# Mutating a helical minibinder against a cyclic nucleotide-binding domain

The binder covered a largely hydrophobic, helical surface near the C-terminus of a cyclic nucleotide-binding domain-containing protein from Acidimicrobiales, bordered by loops and charged side chains. The structures and binding effects described here are a model's predictions, plausible perhaps, but never measured.

Target: MTRRASQPDDAVVAALARVDLFSDLTTADLQQIAAMCRPERFESGSEIVAQGDTSGRFYLVLEGTADIIVNGAKVGEVGPGGSFGEIAVIDRGPRSASVQATSALQACSVASITLRPLLKEHPEMSYRLLVGVCHLLRRVQGTLVT

Starting binder, 65 residues: SERRREIRELGEELQAELEKLARREEEEEDEEKRRIIRELMYIIASLLDILGFDKAAEVLRRLAQ

Predicted structure:
Amino acid sequence: MTRRASQPDDAVVAALARVDLFSDLTTADLQQIAAMCRPERFESGSEIVAQGDTSGRFYLVLEGTADIIVNGAKVGEVGPGGSFGEIAVIDRGPRSASVQATSALQACSVASITLRPLLKEHPEMSYRLLVGVCHLLRRVQGTLVT
Amino acid sequence: SERRREIRELGEELQAELEKLARREEEEEDEEKRRIIRELMYIIASLLDILGFDKAAEVLRRLAQ
Repeated sequence: MTRRASQPDDAVVAALARVDLFSDLTTADLQQIAAMCRPERFESGSEIVAQGDTSGRFYLVLEGTADIIVNGAKVGEVGPGGSFGEIAVIDRGPRSASVQATSALQACSVASITLRPLLKEHPEMSYRLLVGVCHLLRRVQGTLVT
Repeated sequence: SERRREIRELGEELQAELEKLARREEEEEDEEKRRIIRELMYIIASLLDILGFDKAAEVLRRLAQ
């Protein structure tokens, strides 16, 4: 239990592996992304991201909890091992929801300005992401057709 | 270089699929399904844009309207 603080990369890598878009990445790929993570801490009540923002940042929650809020109404929550902003980090589009900490919260984050060059410089990682997108496409298309 | 060729080929295939998804999104009346299609379009187009496929960037700009 106490070793958690001494091995943030292991916990980050494990949590990254659970992100559906990253499911085809290797451990080495995930370690490279994890190395770019910036630790962030938020106090209870803090707004981590605001609906409509275009900051382009992915967050991985390591400790604590947050609410997902759309148009002023809570629609969900996220806790340890959960993530948000995986689309925003790629497309820098307007966020569809606000995320507000409901406890003291520890996260790590990856900025789009950091992730995009990594993908361009690592064709093997980029190929595995494209394959992952193909898998996602097939699953979604099968659902939509039926 | 073989990997680069595979990326180009897969990316071109995904661009064609993105165009099909755009037409389906416009025709879909179920709001939940339309939202799912738009999210998939954003993911595909965004990754292709990062990798330099110019038509993907145009789709992203249209979706942001």

Binder helix 1 ran along the target from P123 to L144, and helix 2 ran back toward target I90 and R116. Each mutant was made from the best design so far, the incumbent, and compared with it.

## E17->V

The E17->V mutant scored below the starting design. In helix 1, the glutamate had rested on target L137 and hydrogen-bonded to Q141. Valine is shorter and cannot make that bond, but the mutant had no reliable pose in which to check the cause.

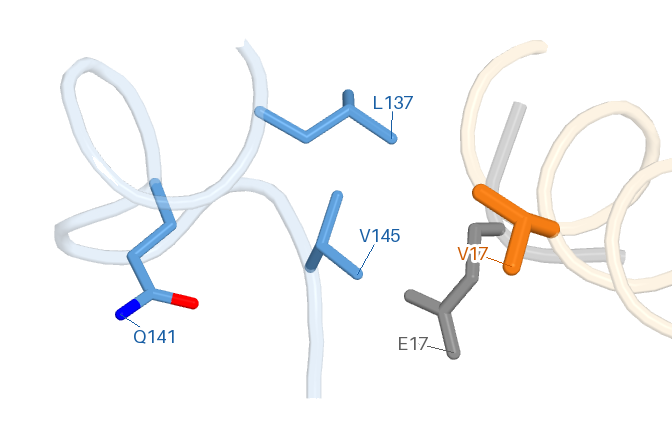
E17->V near target L137, Q141 and V145, with the old side chain in gray, the new in orange and target residues in blue. Only one of the repeated predictions is pictured each time, with dashes for its possible hydrogen bonds; only those that persist from model to model count as bonds in the text.

## R24->E

R24->E was predicted to bind worse. This helix 1 arginine had lain against target L144 and hydrogen-bonded to its backbone. The mutant could not be placed with confidence, though glutamate plausibly lacked both the reach and the hydrogen-bond donor needed.

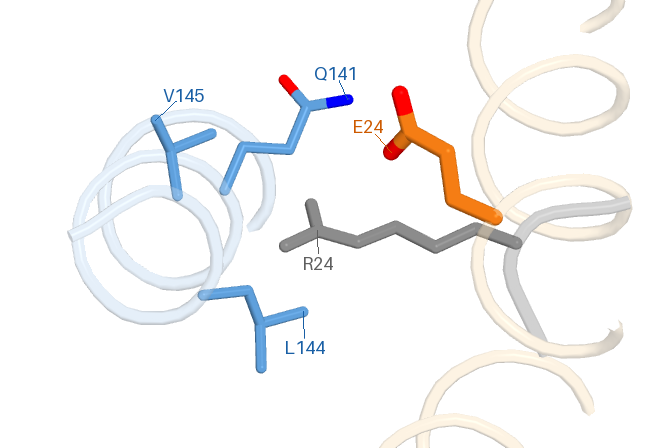
R24->E, laid onto the earlier pose, near target Q141, L144 and V145.

## Y42->W

The predicted effect of Y42->W was positive, and it became the incumbent. The helix 2 tyrosine had grazed target I87 and D91, while tryptophan only brushed E86 and G93. Elsewhere, binder L10 gained target V131 and binder L14 gained L130. The larger ring may have adjusted how the binder sat, since its own faint contacts explained little.

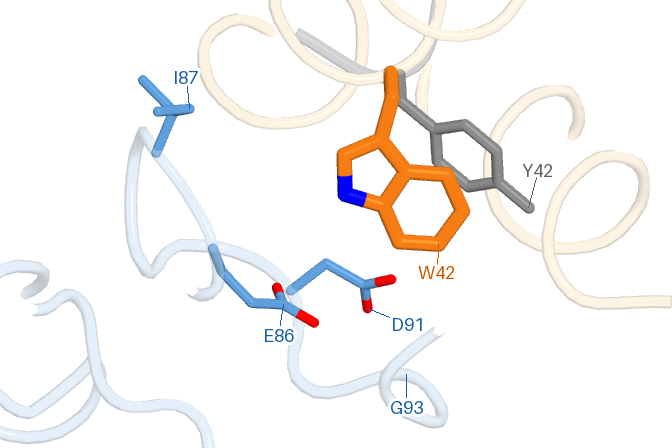
Y42->W near target E86, I87, D91 and G93.

## Q15->F

Q15->F scored far below the incumbent. The glutamine, in helix 1, had no consistent contact with the target, and the mutant had no dependable pose. The contacts left this result unexplained.

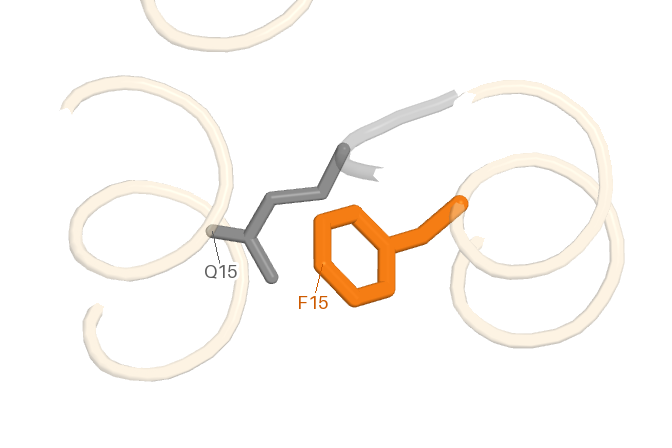
Q15->F, with no target residue close enough to draw.

## K33->P

K33->P was predicted to bind much worse. Early in helix 2, the lysine had leaned on target L144 and hydrogen-bonded to T146. Proline kept neither contact and, lacking a backbone NH, may also have disturbed the helix. Binder L18, L21 and I36 gained contacts, but E6, L10 and L14 each lost one.

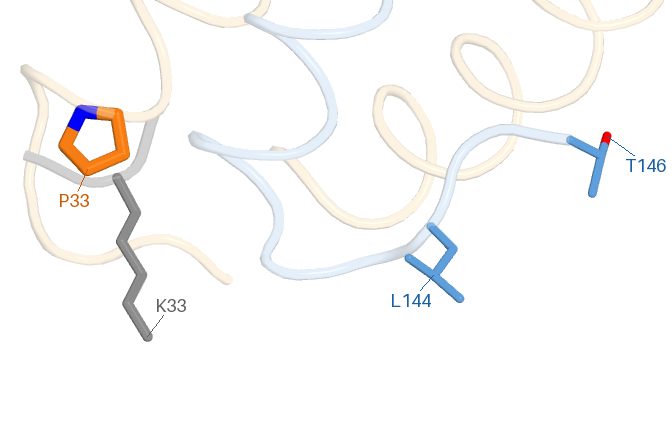
K33->P near target L144 and T146.

## L40->I

For L40->I, the predicted effect was strongly negative. From helix 2, leucine had nestled among target L136, L137 and V140. Isoleucine is equally hydrophobic but branches closer to the backbone, so shape probably mattered here. No trustworthy pose emerged to confirm it.

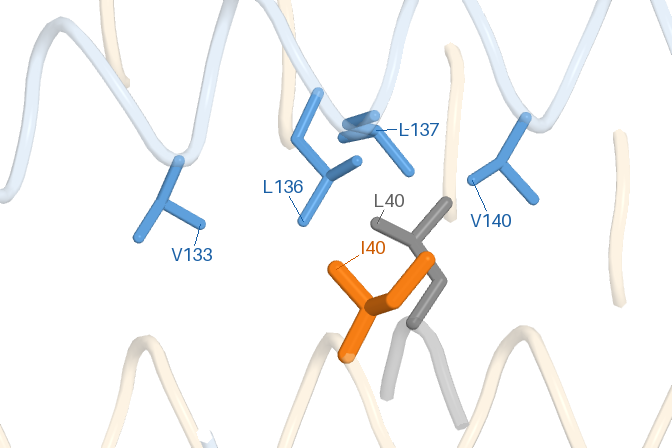
L40->I near target V133, L136, L137 and V140.

## I44->M

The I44->M mutant scored well below the incumbent. In helix 2, isoleucine had touched only target V133, whereas methionine also reached L130 and L137. However, the binder shifted, and its R3, E6 and I7 all lost target Y127. The longer side chain seemed to gain local packing at the expense of helix 1.

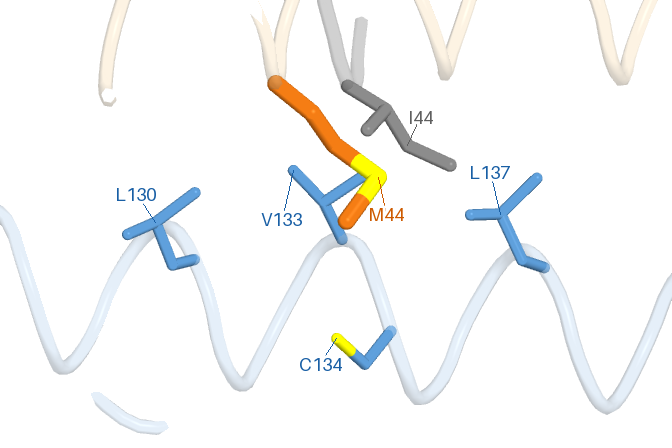
I44->M near target L130, V133, C134 and L137.

## K33->Y

K33->Y was predicted to bind far worse. Tyrosine traded the lysine's contacts with target L144 and T146 for one with V140. The pose moved, and binder E6, I7 and L14 lost target Y127, P123 and V133, respectively, despite gains elsewhere. Like proline, the ring apparently could not stand in for a flexible chain ending in an amine.

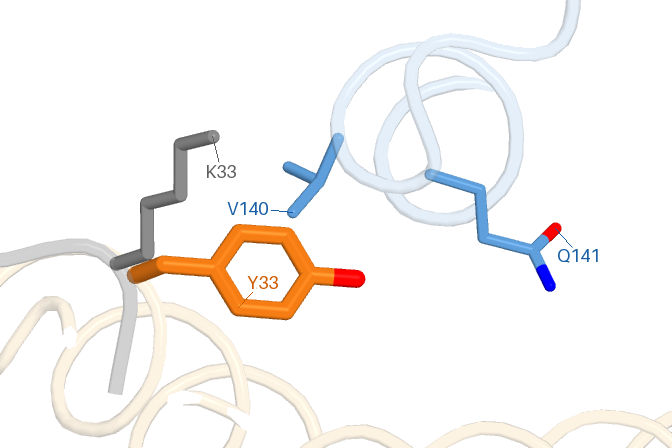
K33->Y near target V140 and Q141, with the old binder laid onto the new pose.

## L47->E

L47->E had a large negative predicted effect. This helix 2 leucine had sat against target L129 and L130. Glutamate kept L130 and reached I90, but that put a carboxylate among hydrophobic side chains, where shedding water without a charged partner was probably costly.

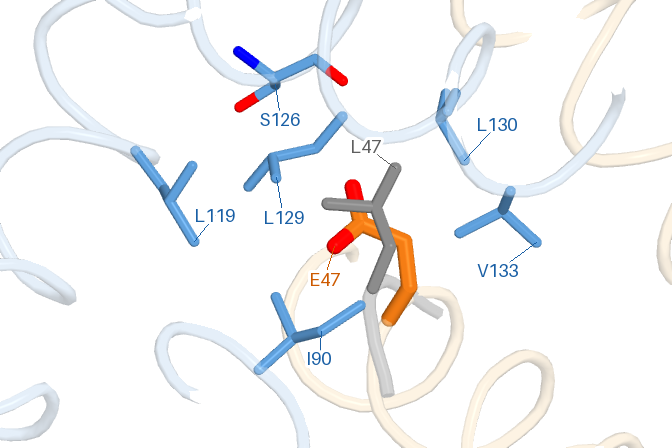
L47->E near target I90, L119, S126, L129, L130 and V133.

## L14->Y

With L14->Y, the design scored far below the incumbent. Leucine had fitted against target L130, V133 and C134 from the middle of helix 1. The mutant's placement was uncertain, but tyrosine may have been too bulky and polar for that spot.

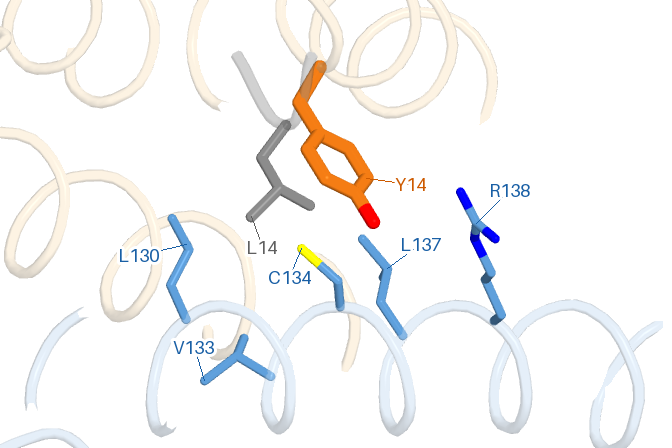
L14->Y near target L130, V133, C134, L137 and R138.

## K33->R

The K33->R mutant was predicted to bind much worse and yielded no reliable pose. Arginine preserved the charge of the lysine that had met target L144 and T146. Together with proline and tyrosine, it suggested that lysine's particular length and small tip mattered, beyond charge alone.

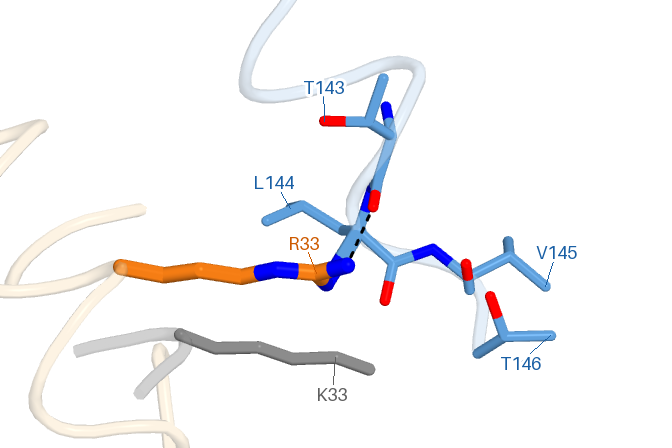
K33->R near target T143, L144, V145 and T146.

## E17->R

The predicted effect of E17->R was strongly negative. In this incumbent, the glutamate rested on target L137 without its earlier bond to Q141. The mutant's pose was unresolved, though a positive charge might have been unwelcome near target R138.

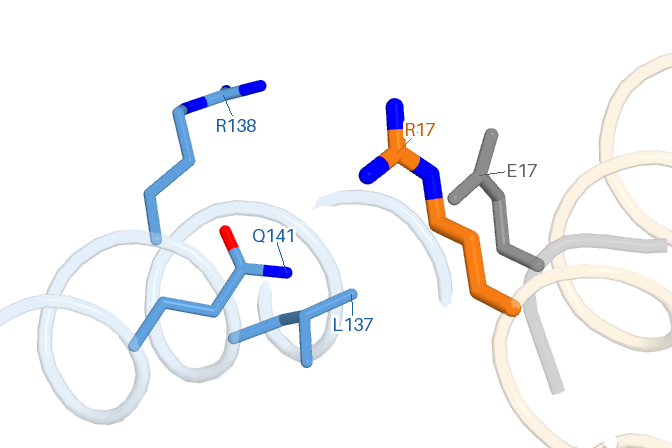
E17->R near target L137, R138 and Q141.

## E17->K

E17->K scored far below the incumbent. Lysine lost target L137 and found no lasting partner. The binder shifted, gaining contacts through helix 2 while E6, L10 and L14 lost some in helix 1. Since valine, arginine and lysine all scored lower, the position probably favored glutamate's combination of reach and negative charge.

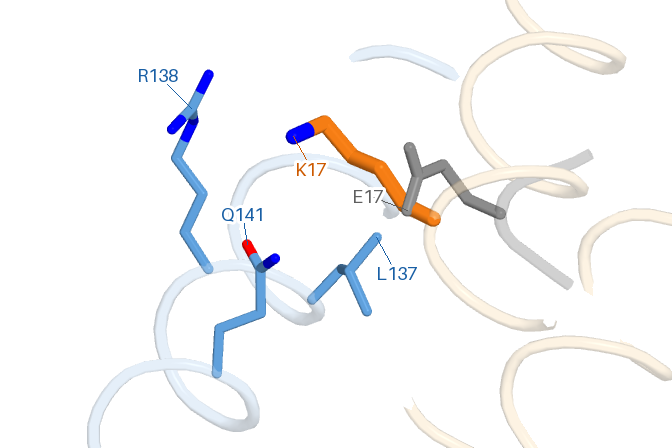
E17->K near target L137, R138 and Q141.

## D49->Y

D49->Y was predicted to bind better and joined W42 in the incumbent. The helix 2 aspartate, initially salt-bridged to target R116, by now hardly reached it. Tyrosine lay against target I90, and its backbone hydrogen-bonded to R116. Binder I50 also gained target I87 and A88, and R4 gained P123, although L10 lost V131. The ring likely offered more useful surface than the loosely engaged charge had.

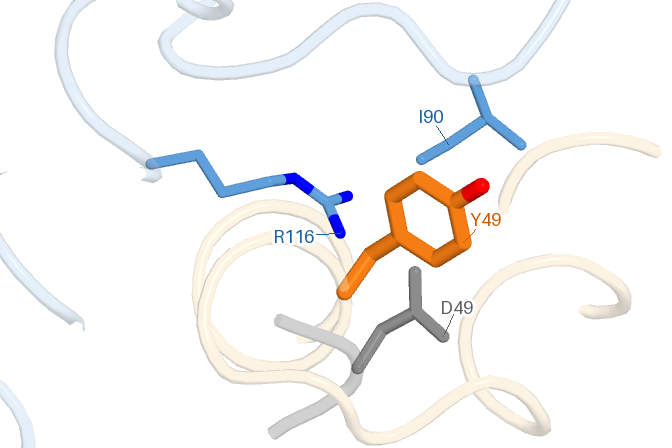
D49->Y near target I90 and R116.

## S46->G

The predicted effect of S46->G was negative. Serine had tucked against target I87 and A88 from helix 2, and glycine kept no stable contact. Binder E17 regained its bond to target Q141, but R4, I50 and L60 each lost a contact. Glycine probably left a gap and may have loosened the helix.

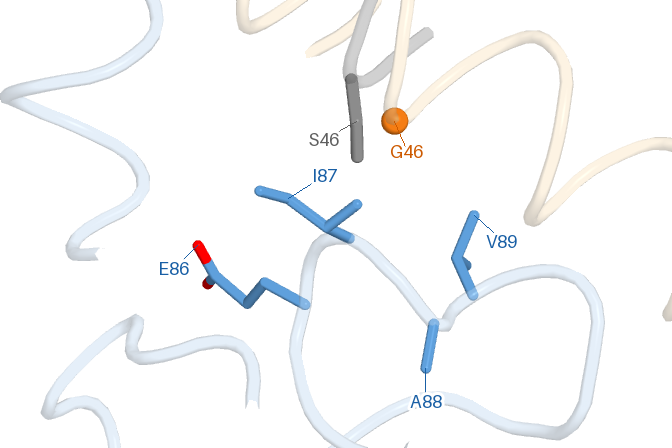
S46->G near target E86, I87, A88 and V89.

## I7->V

I7->V scored about level with the incumbent and was not kept. In helix 1, valine retained target Y127 and L130 and exchanged P123 for S126, while binder L10 and L21 each added a contact. A slightly smaller branched side chain evidently served about as well.

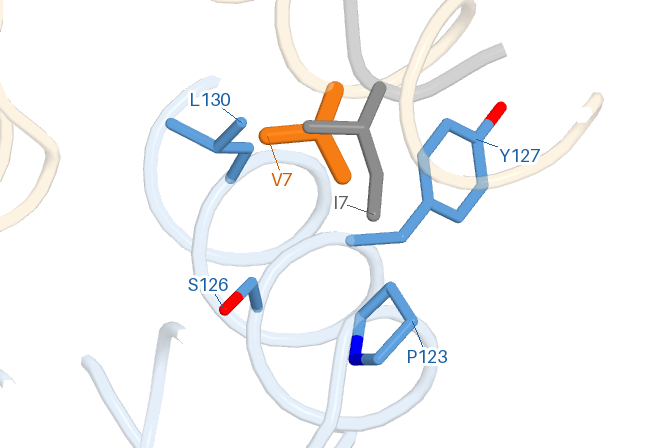
I7->V near target P123, S126, Y127 and L130.

## R4->Y

R4->Y was predicted to bind far worse. Near the start of helix 1, arginine had touched target P123, whereas tyrosine made no persistent contact. Binder I50 also lost target I87 and A88. These modest changes did not clearly account for so large a drop.

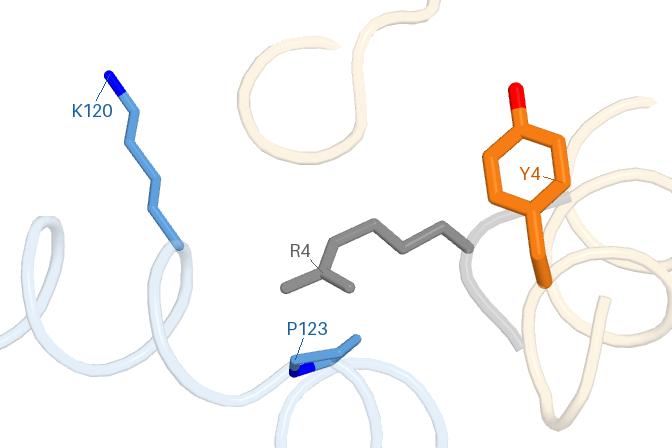
R4->Y near target K120 and P123.

## I50->D

The I50->D mutant scored above the incumbent and replaced it, retaining W42 and Y49. In helix 2, isoleucine had contacted target I87, A88 and R116. Aspartate stayed against R116 and formed salt bridges with both it and target R92. Binder W42 also settled onto target R92 and G93. Pairing with two arginines apparently outweighed the hydrophobic contacts lost here and at binder I43, Y49 and L60.

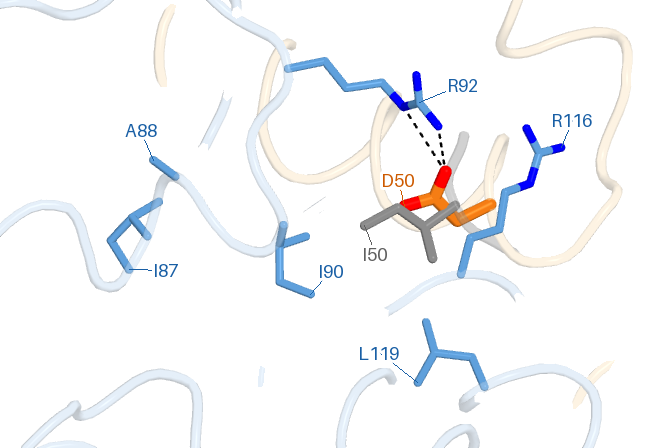
I50->D near target I87, A88, I90, R92, R116 and L119.

## L51->V

L51->V had a negative predicted effect and was dropped. Valine kept this helix 2 position's contacts with target L119 and L130 and added S126, but binder W42 lost target R92, G93 and P94. The shorter side chain may have changed how the helix sat, drawing the tryptophan off that loop.

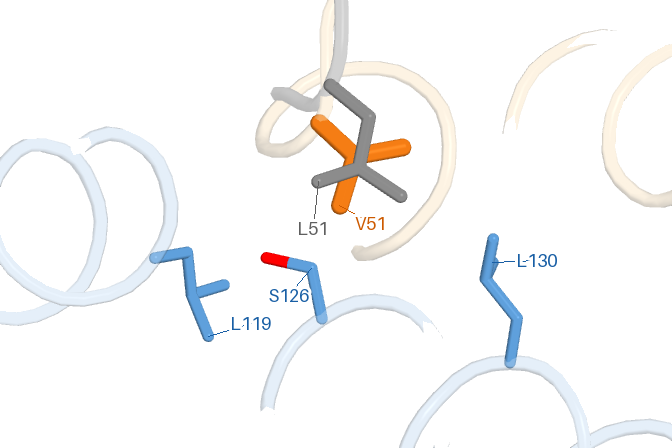
L51->V near target L119, S126 and L130.

## The resulting design

The best design carried Y42->W, D49->Y and I50->D. It scored far above the start, with a confidently predicted interface.

Final binder: SERRREIRELGEELQAELEKLARREEEEEDEEKRRIIRELMWIIASLLYDLGFDKAAEVLRRLAQ

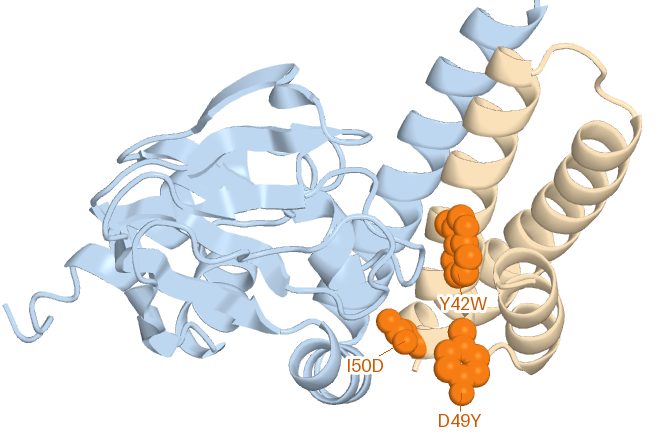
The final complex, with the target pale blue, the binder pale orange and side chains differing from the start as orange spheres.

## What this target wants from a binder

The predictions favored closely fitted aliphatic side chains along target L129 to V140: leucine at binder positions 14, 40, 47 and 51, and isoleucine at 44. Position 7 accepted isoleucine or valine. Binder L10 and I43 also lined this core but were never varied.

Toward the target's C-terminus, the favored binder residues were E17 against L137, and R24 and K33, both hydrogen-bonded to the L144 backbone in the final design. At the other end of helix 1, binder R3 paired with target E124 and R4 rested on P123. Around target R92, the predictions favored tryptophan at binder position 42, serine at 46, tyrosine at 49 and an aspartate at 50 bridging R92 and R116.

The changes to avoid, by these predictions, were charge or extra bulk in the hydrophobic core, valine or a positive charge at 17, an acid at 24, glycine at 46, and aromatic rings at 4 or 15. Even the conservative L40->I and K33->R were strongly disfavored, and extra local contacts did not help when the binder lost its hold elsewhere.